Q: The target is a PilZ domain-containing protein from unclassified Candidatus Omnitrophota, possibly just one domain of it: MTEERRQAPRIRAYRPVRLHSSGIAQPIETLTKDISQGGARFLSVLLIPVGTELQLELALVNGQEPITGRGRATWFRALPDSEQFEVGLSFSNFPDQEQRRLSACLSRLTPFLPA

The starting minibinder is: GVRITREEARQYRDVFAGKAARVRAAVEAGDGPAAAALLANKERNLRIFLTFLRDNPDNLAKFPEENQRALRRGIRRLQ

Modelled complex:
Amino acid sequence: MTEERRQAPRIRAYRPVRLHSSGIAQPIETLTKDISQGGARFLSVLLIPVGTELQLELALVNGQEPITGRGRATWFRALPDSEQFEVGLSFSNFPDQEQRRLSACLSRLTPFLPA
Amino acid sequence: GVRITREEARQYRDVFAGKAARVRAAVEAGDGPAAAALLANKERNLRIFLTFLRDNPDNLAKFPEENQRALRRGIRRLQ
Repeated sequence: MTEERRQAPRIRAYRPVRLHSSGIAQPIETLTKDISQGGARFLSVLLIPVGTELQLELALVNGQEPITGRGRATWFRALPDSEQFEVGLSFSNFPDQEQRRLSACLSRLTPFLPA
Repeated sequence: GVRITREEARQYRDVFAGKAARVRAAVEAGDGPAAAALLANKERNLRIFLTFLRDNPDNLAKFPEENQRALRRGIRRLQ
């Protein structure tokens, strides 16, 4: 329907991610469901209240250092008949170098979302 | 502080209603280990939520009045 825009596409990628927040005692270690230049979706067994600031470490490429930055939880959805949530994260403070690393990683992946 | 919408507040209510229902279903099925695990999950997540409300108190008004008193009691019992 909508013509493809110049924005980076959202890539379906199930990659390890580690998330930290002062309001949550232990880091959350989980998998992304998709990633774009501006955000990610991930699974969590912990409730992350909307608006929570998170520091993240994305392990997009085996053998490389995780890409690090900050994001904000913007929404969640409780998954039916499970103990998990799907969480939307908007990236808020990625240093320029990390943004470039993310862009390079995403460009090597094939977009899975329809145009 | 962090502010949520009334719609988001309703989502939180629905989450905990669902978790409570799953505990009840496990109890009714006679599955003690499942009921215990589901209850622990609910309590762990409730502590995170109550901590969020304590740290962002303007959001309490977003919940129905019937819920606000119980939420205040829960916040007071955080240790």

A: Every structure and every effect on binding described here is a computed prediction, not a measurement.

Q: The first design is A21Q. Ala21, in the binder's first helix, has no consistent contact with the target. How does it fare?

A: It scores below the starting design, which remains the template. Gln21 makes no lasting contact either, so the interface does not explain the drop. Alanine favors a helix more than glutamine does, which may play a part.

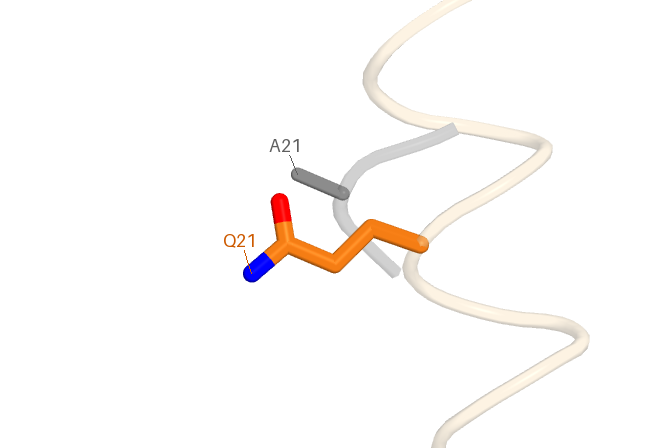
A21Q, with no target residue near enough to draw; close-ups show the old side chain in gray, the new one in orange and target residues in blue. Only one of the repeated predictions is pictured each time, with dashes for its possible hydrogen bonds; the text counts only contacts that most of the models share.

Q: What about G1S? Gly1 begins the binder's opening loop and has no regular partner on the target.

A: This design is more likely to bind, by the model, and becomes the template. Ser1 also stays off the target, though farther along the binder Arg22 now touches the target's Pro80. How a serine at the terminus would bring that about is unclear.

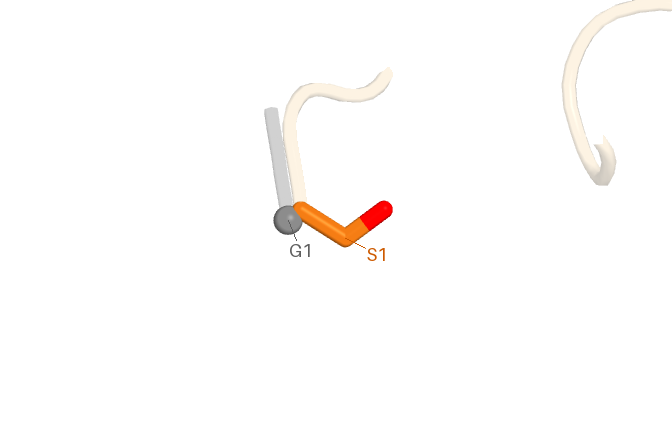
G1S, with no target residue close enough to show.

Q: Next is R24Q+K62F, in the first and third helices. Neither original residue holds on to the target.

A: The pair is computed to be strongly unfavorable and is dropped. Neither new residue engages the target, but the interface shifts. Binder Gln11, Arg22 and Asn41 gain contacts with target Ala78, Ser82 and Val45, respectively. Meanwhile, binder Val15 leaves Phe76, Arg22 leaves Pro80, and Lys19 loses its salt bridge to Glu83. The effect is presumably indirect, and cannot be assigned to either mutation.

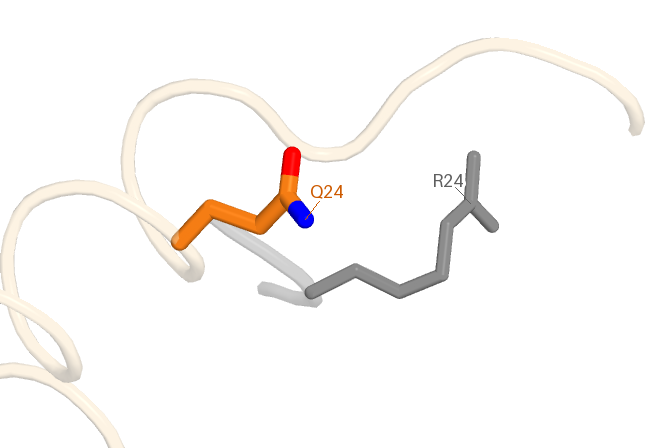
R24Q, with the old binder superimposed on the new pose and no target residue in drawing range.

Q: And F49L+N67H? Phe49, in the second helix, rests against the target's Leu47, while Asn67, in the fourth, has no stable target contact.

A: It scores far below the template. The model cannot place this binder with confidence, so there are no new contacts to read. Phe49 is the more natural suspect because it lies at the interface, but this pair alone cannot establish that.

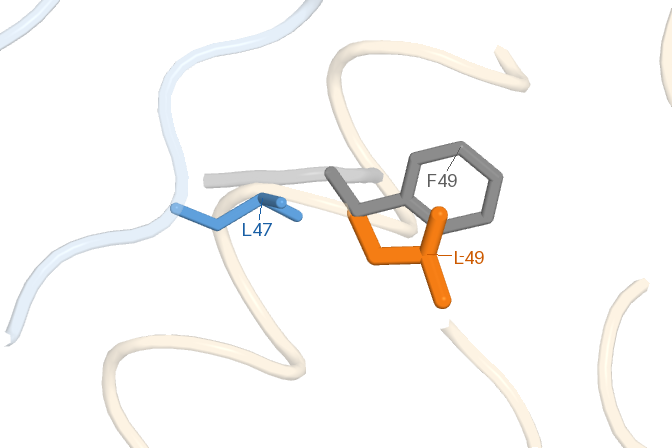
F49L beside target Leu47.

Q: F49L+E66D combines the same change opposite target Leu47 with one at Glu66, a fourth-helix residue that does not engage the target. What happens?

A: By the model, it is much less likely to bind. Leu49 only grazes Leu47, Asp66 finds no partner, and binder Arg22 loses Pro80. Leucine is still hydrophobic, but it may cover Leu47 less well than a broad aromatic ring does.

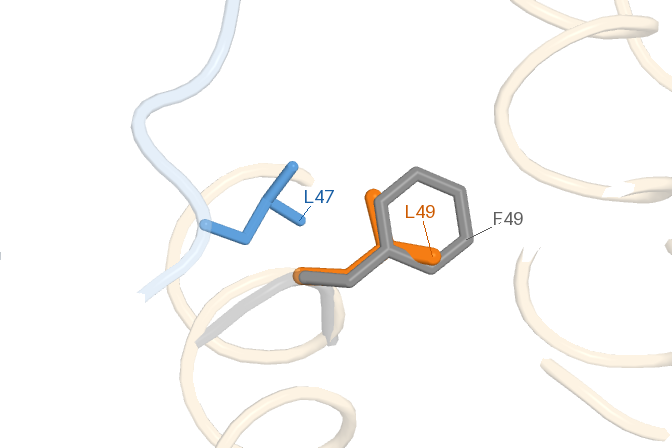
F49L in the design with E66D, shown with target Leu47.

Q: How does T51R do? Thr51 is in the second helix, without a persistent contact to the target.

A: The mutation is computed to be unfavorable, so Thr51 stays. Arginine, for all its length, picks up no lasting interaction, and the contacts offer no explanation for the decline.

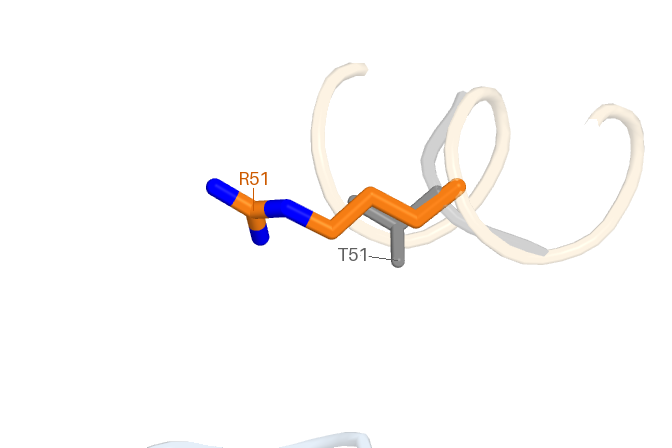
T51R, with no target residue nearby to draw.

Q: L38N+F52M alters the second helix in two places. Leu38 lies against the target's Glu83, and Phe52 against its Pro49.

A: This design falls far below the template. Asn38 hardly reaches Glu83, while Met52 still meets Pro49. Binder Asn41 gains contact with Glu83, and Arg22 loses Pro80. Aromatic rings stack well on proline, so methionine may be a poorer partner even though it stays in touch. The polar asparagine, which is less suited to a helix, could equally be responsible.

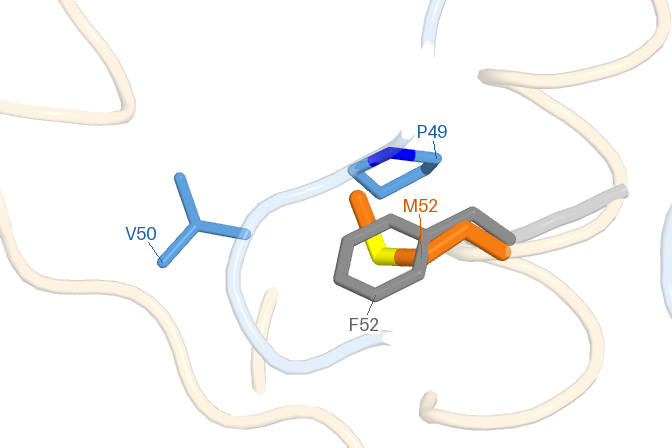
F52M with target Pro49 and Val50.

Q: What does F49L do by itself, replacing the ring that sits against target Leu47?

A: Alone, it is computed to be strongly unfavorable, and no reliable binding arrangement emerges. This mutation is therefore enough to account for the drops in both earlier designs that contain it, though their other mutations are not shown to be harmless. The phenylalanine probably supplies a size or shape that leucine lacks, whether for covering Leu47 or for supporting the binder's own helices.

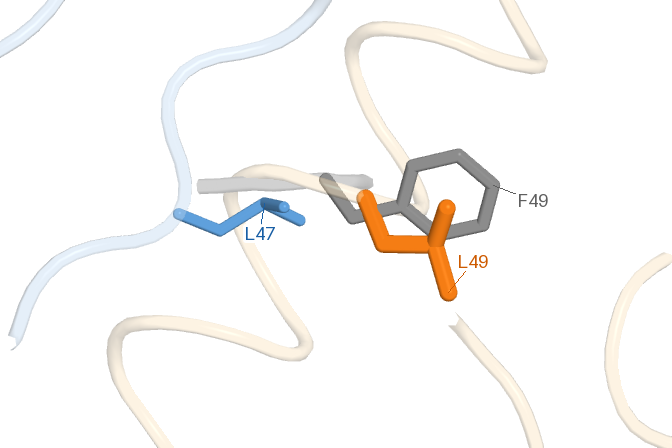
The single mutation F49L, next to target Leu47.

Q: Now K19W+F49V. Lys19, in the first helix, forms a salt bridge with the target's Glu83, and Phe49 touches its Leu47.

A: The model makes this design much less likely to bind. Trp19 hydrogen-bonds to Glu83 and leans on Phe85, and Val49 still contacts Leu47, but binder Arg22 loses Pro80 and Leu38 loses Glu83. The result fits a need for a large ring at position 49. Tryptophan also brings bulk and removes a charge, so the shares of the two mutations are unknown.

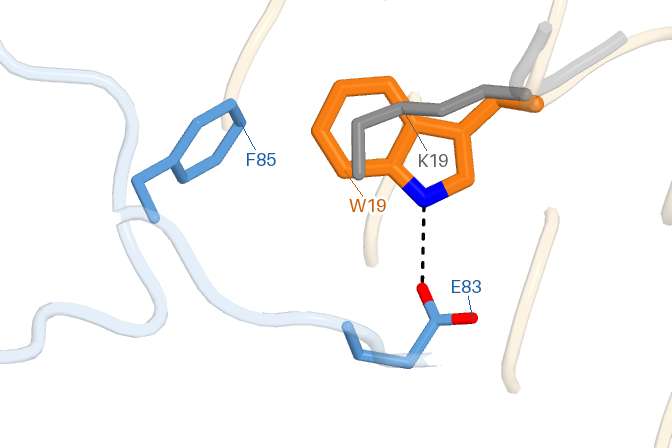
K19W with target Glu83 and Phe85.

Q: V15I+R22K makes two conservative changes in the first helix. Val15 touches target Phe76 and Phe85, while Arg22 touches Pro80 and forms a salt bridge with Glu83.

A: It scores below the template. Ile15 keeps both phenylalanines and also reaches Ala78. Lys22 keeps the salt bridge and hydrogen-bonds to the backbone of Pro80. Elsewhere, binder Asn45 gains contact with Leu46, but Tyr12 loses its hydrogen bond to the backbone of Val50. The larger isoleucine may nudge the helix out of position, although the pair does not isolate it.

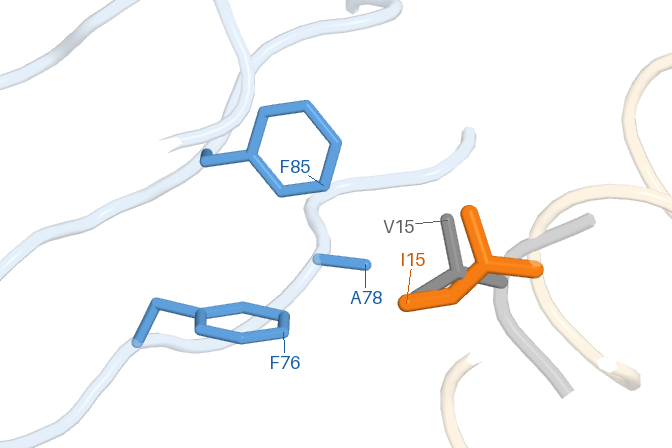
V15I with target Phe76, Ala78 and Phe85.

Q: What about Y12V? Tyr12, in the first helix, contacts the target's Leu47, Pro49 and Phe76, and hydrogen-bonds to the backbone of Val50.

A: The computed effect is strongly unfavorable, and the binder's position on the target becomes uncertain. Tyrosine spans a hydrophobic patch between a target loop and a strand, and its hydroxyl is suited to bonding with exposed backbone. Valine has neither the reach nor the polar group, which likely explains the loss.

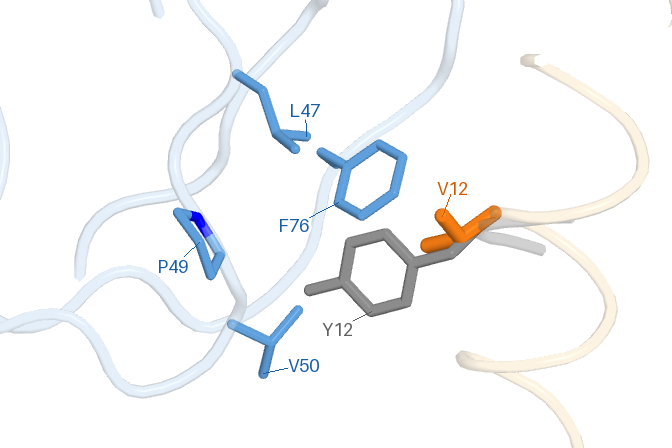
Y12V, with the variant overlaid on the earlier design's pose, among target Leu47, Pro49, Val50 and Phe76.

Q: And N45Y? Asn45, in the second helix, hydrogen-bonds to the backbone of target Val45 and Leu47, and also nestles against Leu47.

A: This one is far less likely to bind, by the model, which settles on no dependable complex. Asparagine's compact amide can both donate and accept hydrogen bonds, a good match for a loop's backbone. Tyrosine probably cannot reproduce that geometry and may be too large for the space.

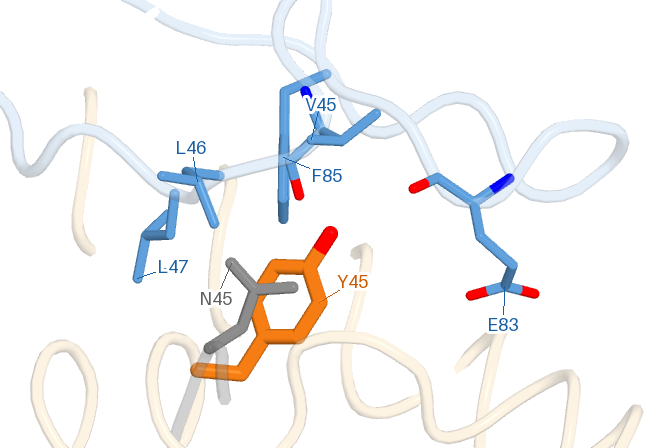
N45Y, with the variant overlaid on the earlier design's pose, near target Val45, Leu46, Leu47, Glu83 and Phe85.

Q: How does K19N fare, replacing the lysine that pairs with target Glu83?

A: It scores well below the template, a large drop. Asn19 makes only marginal contact with Glu83, and binder Arg22 loses Pro80. Asparagine is shorter, uncharged and less comfortable in a helix, so the cause could be reach or helix stability as well as the missing salt bridge.

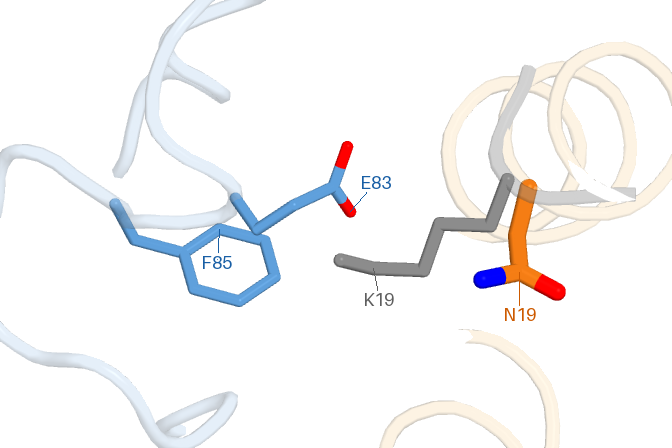
K19N with target Glu83 and Phe85.

Q: Next comes R44Y+F52H, both in the second helix. Arg44 lies along the target's Leu46, and Phe52 meets its Pro49.

A: Together they are computed to be highly unfavorable, with no trustworthy placement of the binder. Histidine is smaller and more polar than phenylalanine, and tyrosine may not follow Leu46 as arginine's flexible chain does. Both designs that replace Phe52 fare badly, but each carries another mutation, so its importance remains an inference.

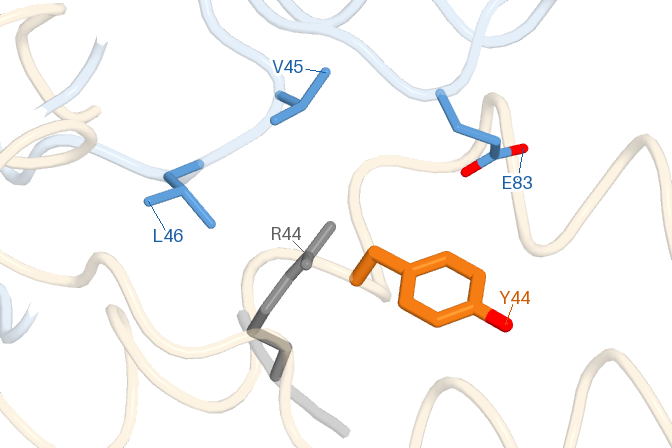
R44Y, with the variant overlaid on the earlier design's pose, near target Val45, Leu46 and Glu83.

Q: What happens with V15H, where the valine contacts target Phe76 and Phe85?

A: The design is less likely to bind, by the model. His15 keeps Phe85 but not Phe76. Binder Gln11 moves its hydrogen bond from the backbone of Phe76 to that of Ala78, Tyr12 loses its bond to Val50, and Arg22 leaves Pro80. New contacts from binder Glu8 to Phe76 and from Asn41 to Val45 do not make up for this. Both larger residues tried at position 15 coincide with the loss of Tyr12's hydrogen bond, suggesting a space best filled by something small and nonpolar.

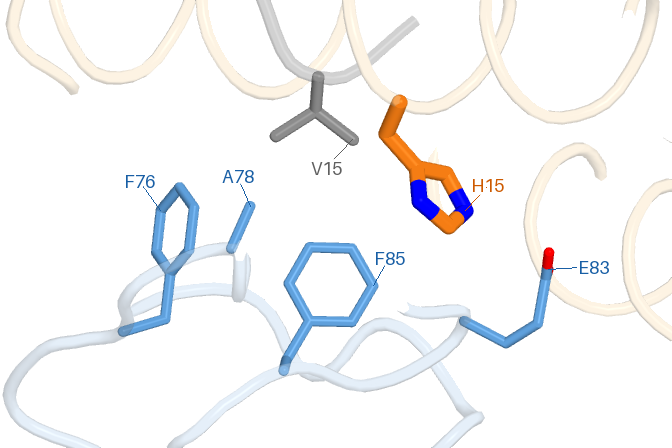
V15H with target Phe76, Ala78, Glu83 and Phe85.

Q: K19M+R22K changes both binder residues that form salt bridges with target Glu83, including the arginine that touches Pro80. What is the result?

A: It scores about level with the template, which is retained. Met19 gives up the salt bridge and rests against Phe85. Lys22 stays paired with Glu83 and hydrogen-bonds to the backbone of Pro80, while binder Leu38 loses Glu83. A charge at position 19 thus seems dispensable, at least alongside Lys22. A long, flexible chain may matter more, since lysine and methionine have one and asparagine and tryptophan do not.

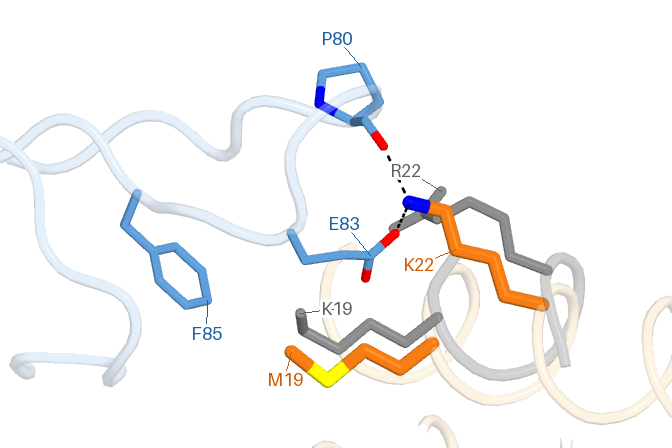
R22K and K19M with target Pro80, Glu83 and Phe85.

Q: And A34R+K42Y? Ala34 and Lys42 belong to the second helix, and neither keeps a contact with the target.

A: The pair is computed to be favorable, and this design becomes the template. Neither Arg34 nor Tyr42 forms a lasting contact, so the interface does not account for the gain. They might steady the binder's fold, but neither can be credited individually.

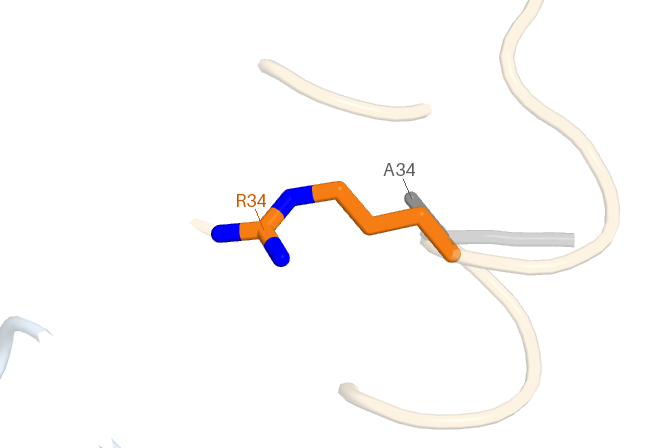
A34R, with no target residue close enough to appear.

Q: Which design is best overall?

A: The one carrying G1S+A34R+K42Y. It scores far above the start and has a confidently predicted interface, although none of its mutations contacts the target consistently. Its sequence is: SVRITREEARQYRDVFAGKAARVRAAVEAGDGPRAAALLANYERNLRIFLTFLRDNPDNLAKFPEENQRALRRGIRRLQ

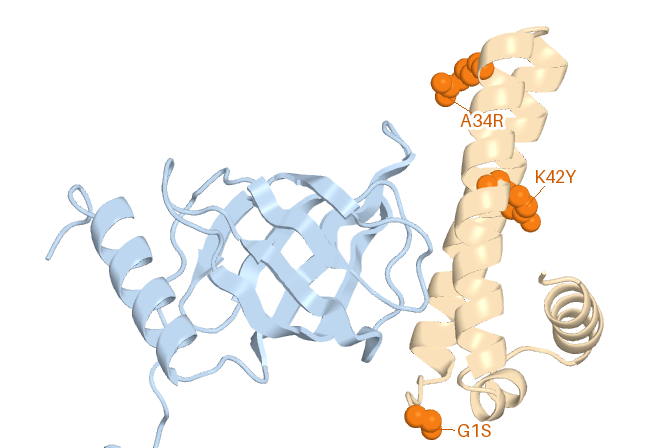
The whole final complex, with the target in pale blue, the binder in pale orange and the side chains that differ from the start as orange spheres.

Q: What does this target want from a binder?

A: The predictions favor two helices covering the target's loop from Val45 to Val50 and the neighboring Phe76 and Phe85. On the binder, the clearest preferences are for Tyr12, with its ring and hydrogen bond, Phe49 against Leu47, and the compact amide of Asn45 against the loop's backbone. Position 15 appears to suit a small hydrophobic side chain. Near the target's Glu83 and Phe85, the model favors a long, flexible residue at binder position 19, with a positive charge at 22 in all the leading designs.

Binder Leu38, Arg44 and Phe52 seem worth keeping, though they change only in pairs. Binder Gln11, Phe16 and Ile48 also contribute contacts, but are untested.

The predictions argue against shrinking the aromatic side chains at 12 and 49, enlarging 15 or 45, or putting a short polar residue at 19. Positions away from the target can move the prediction either way, so they should not be assumed to be neutral.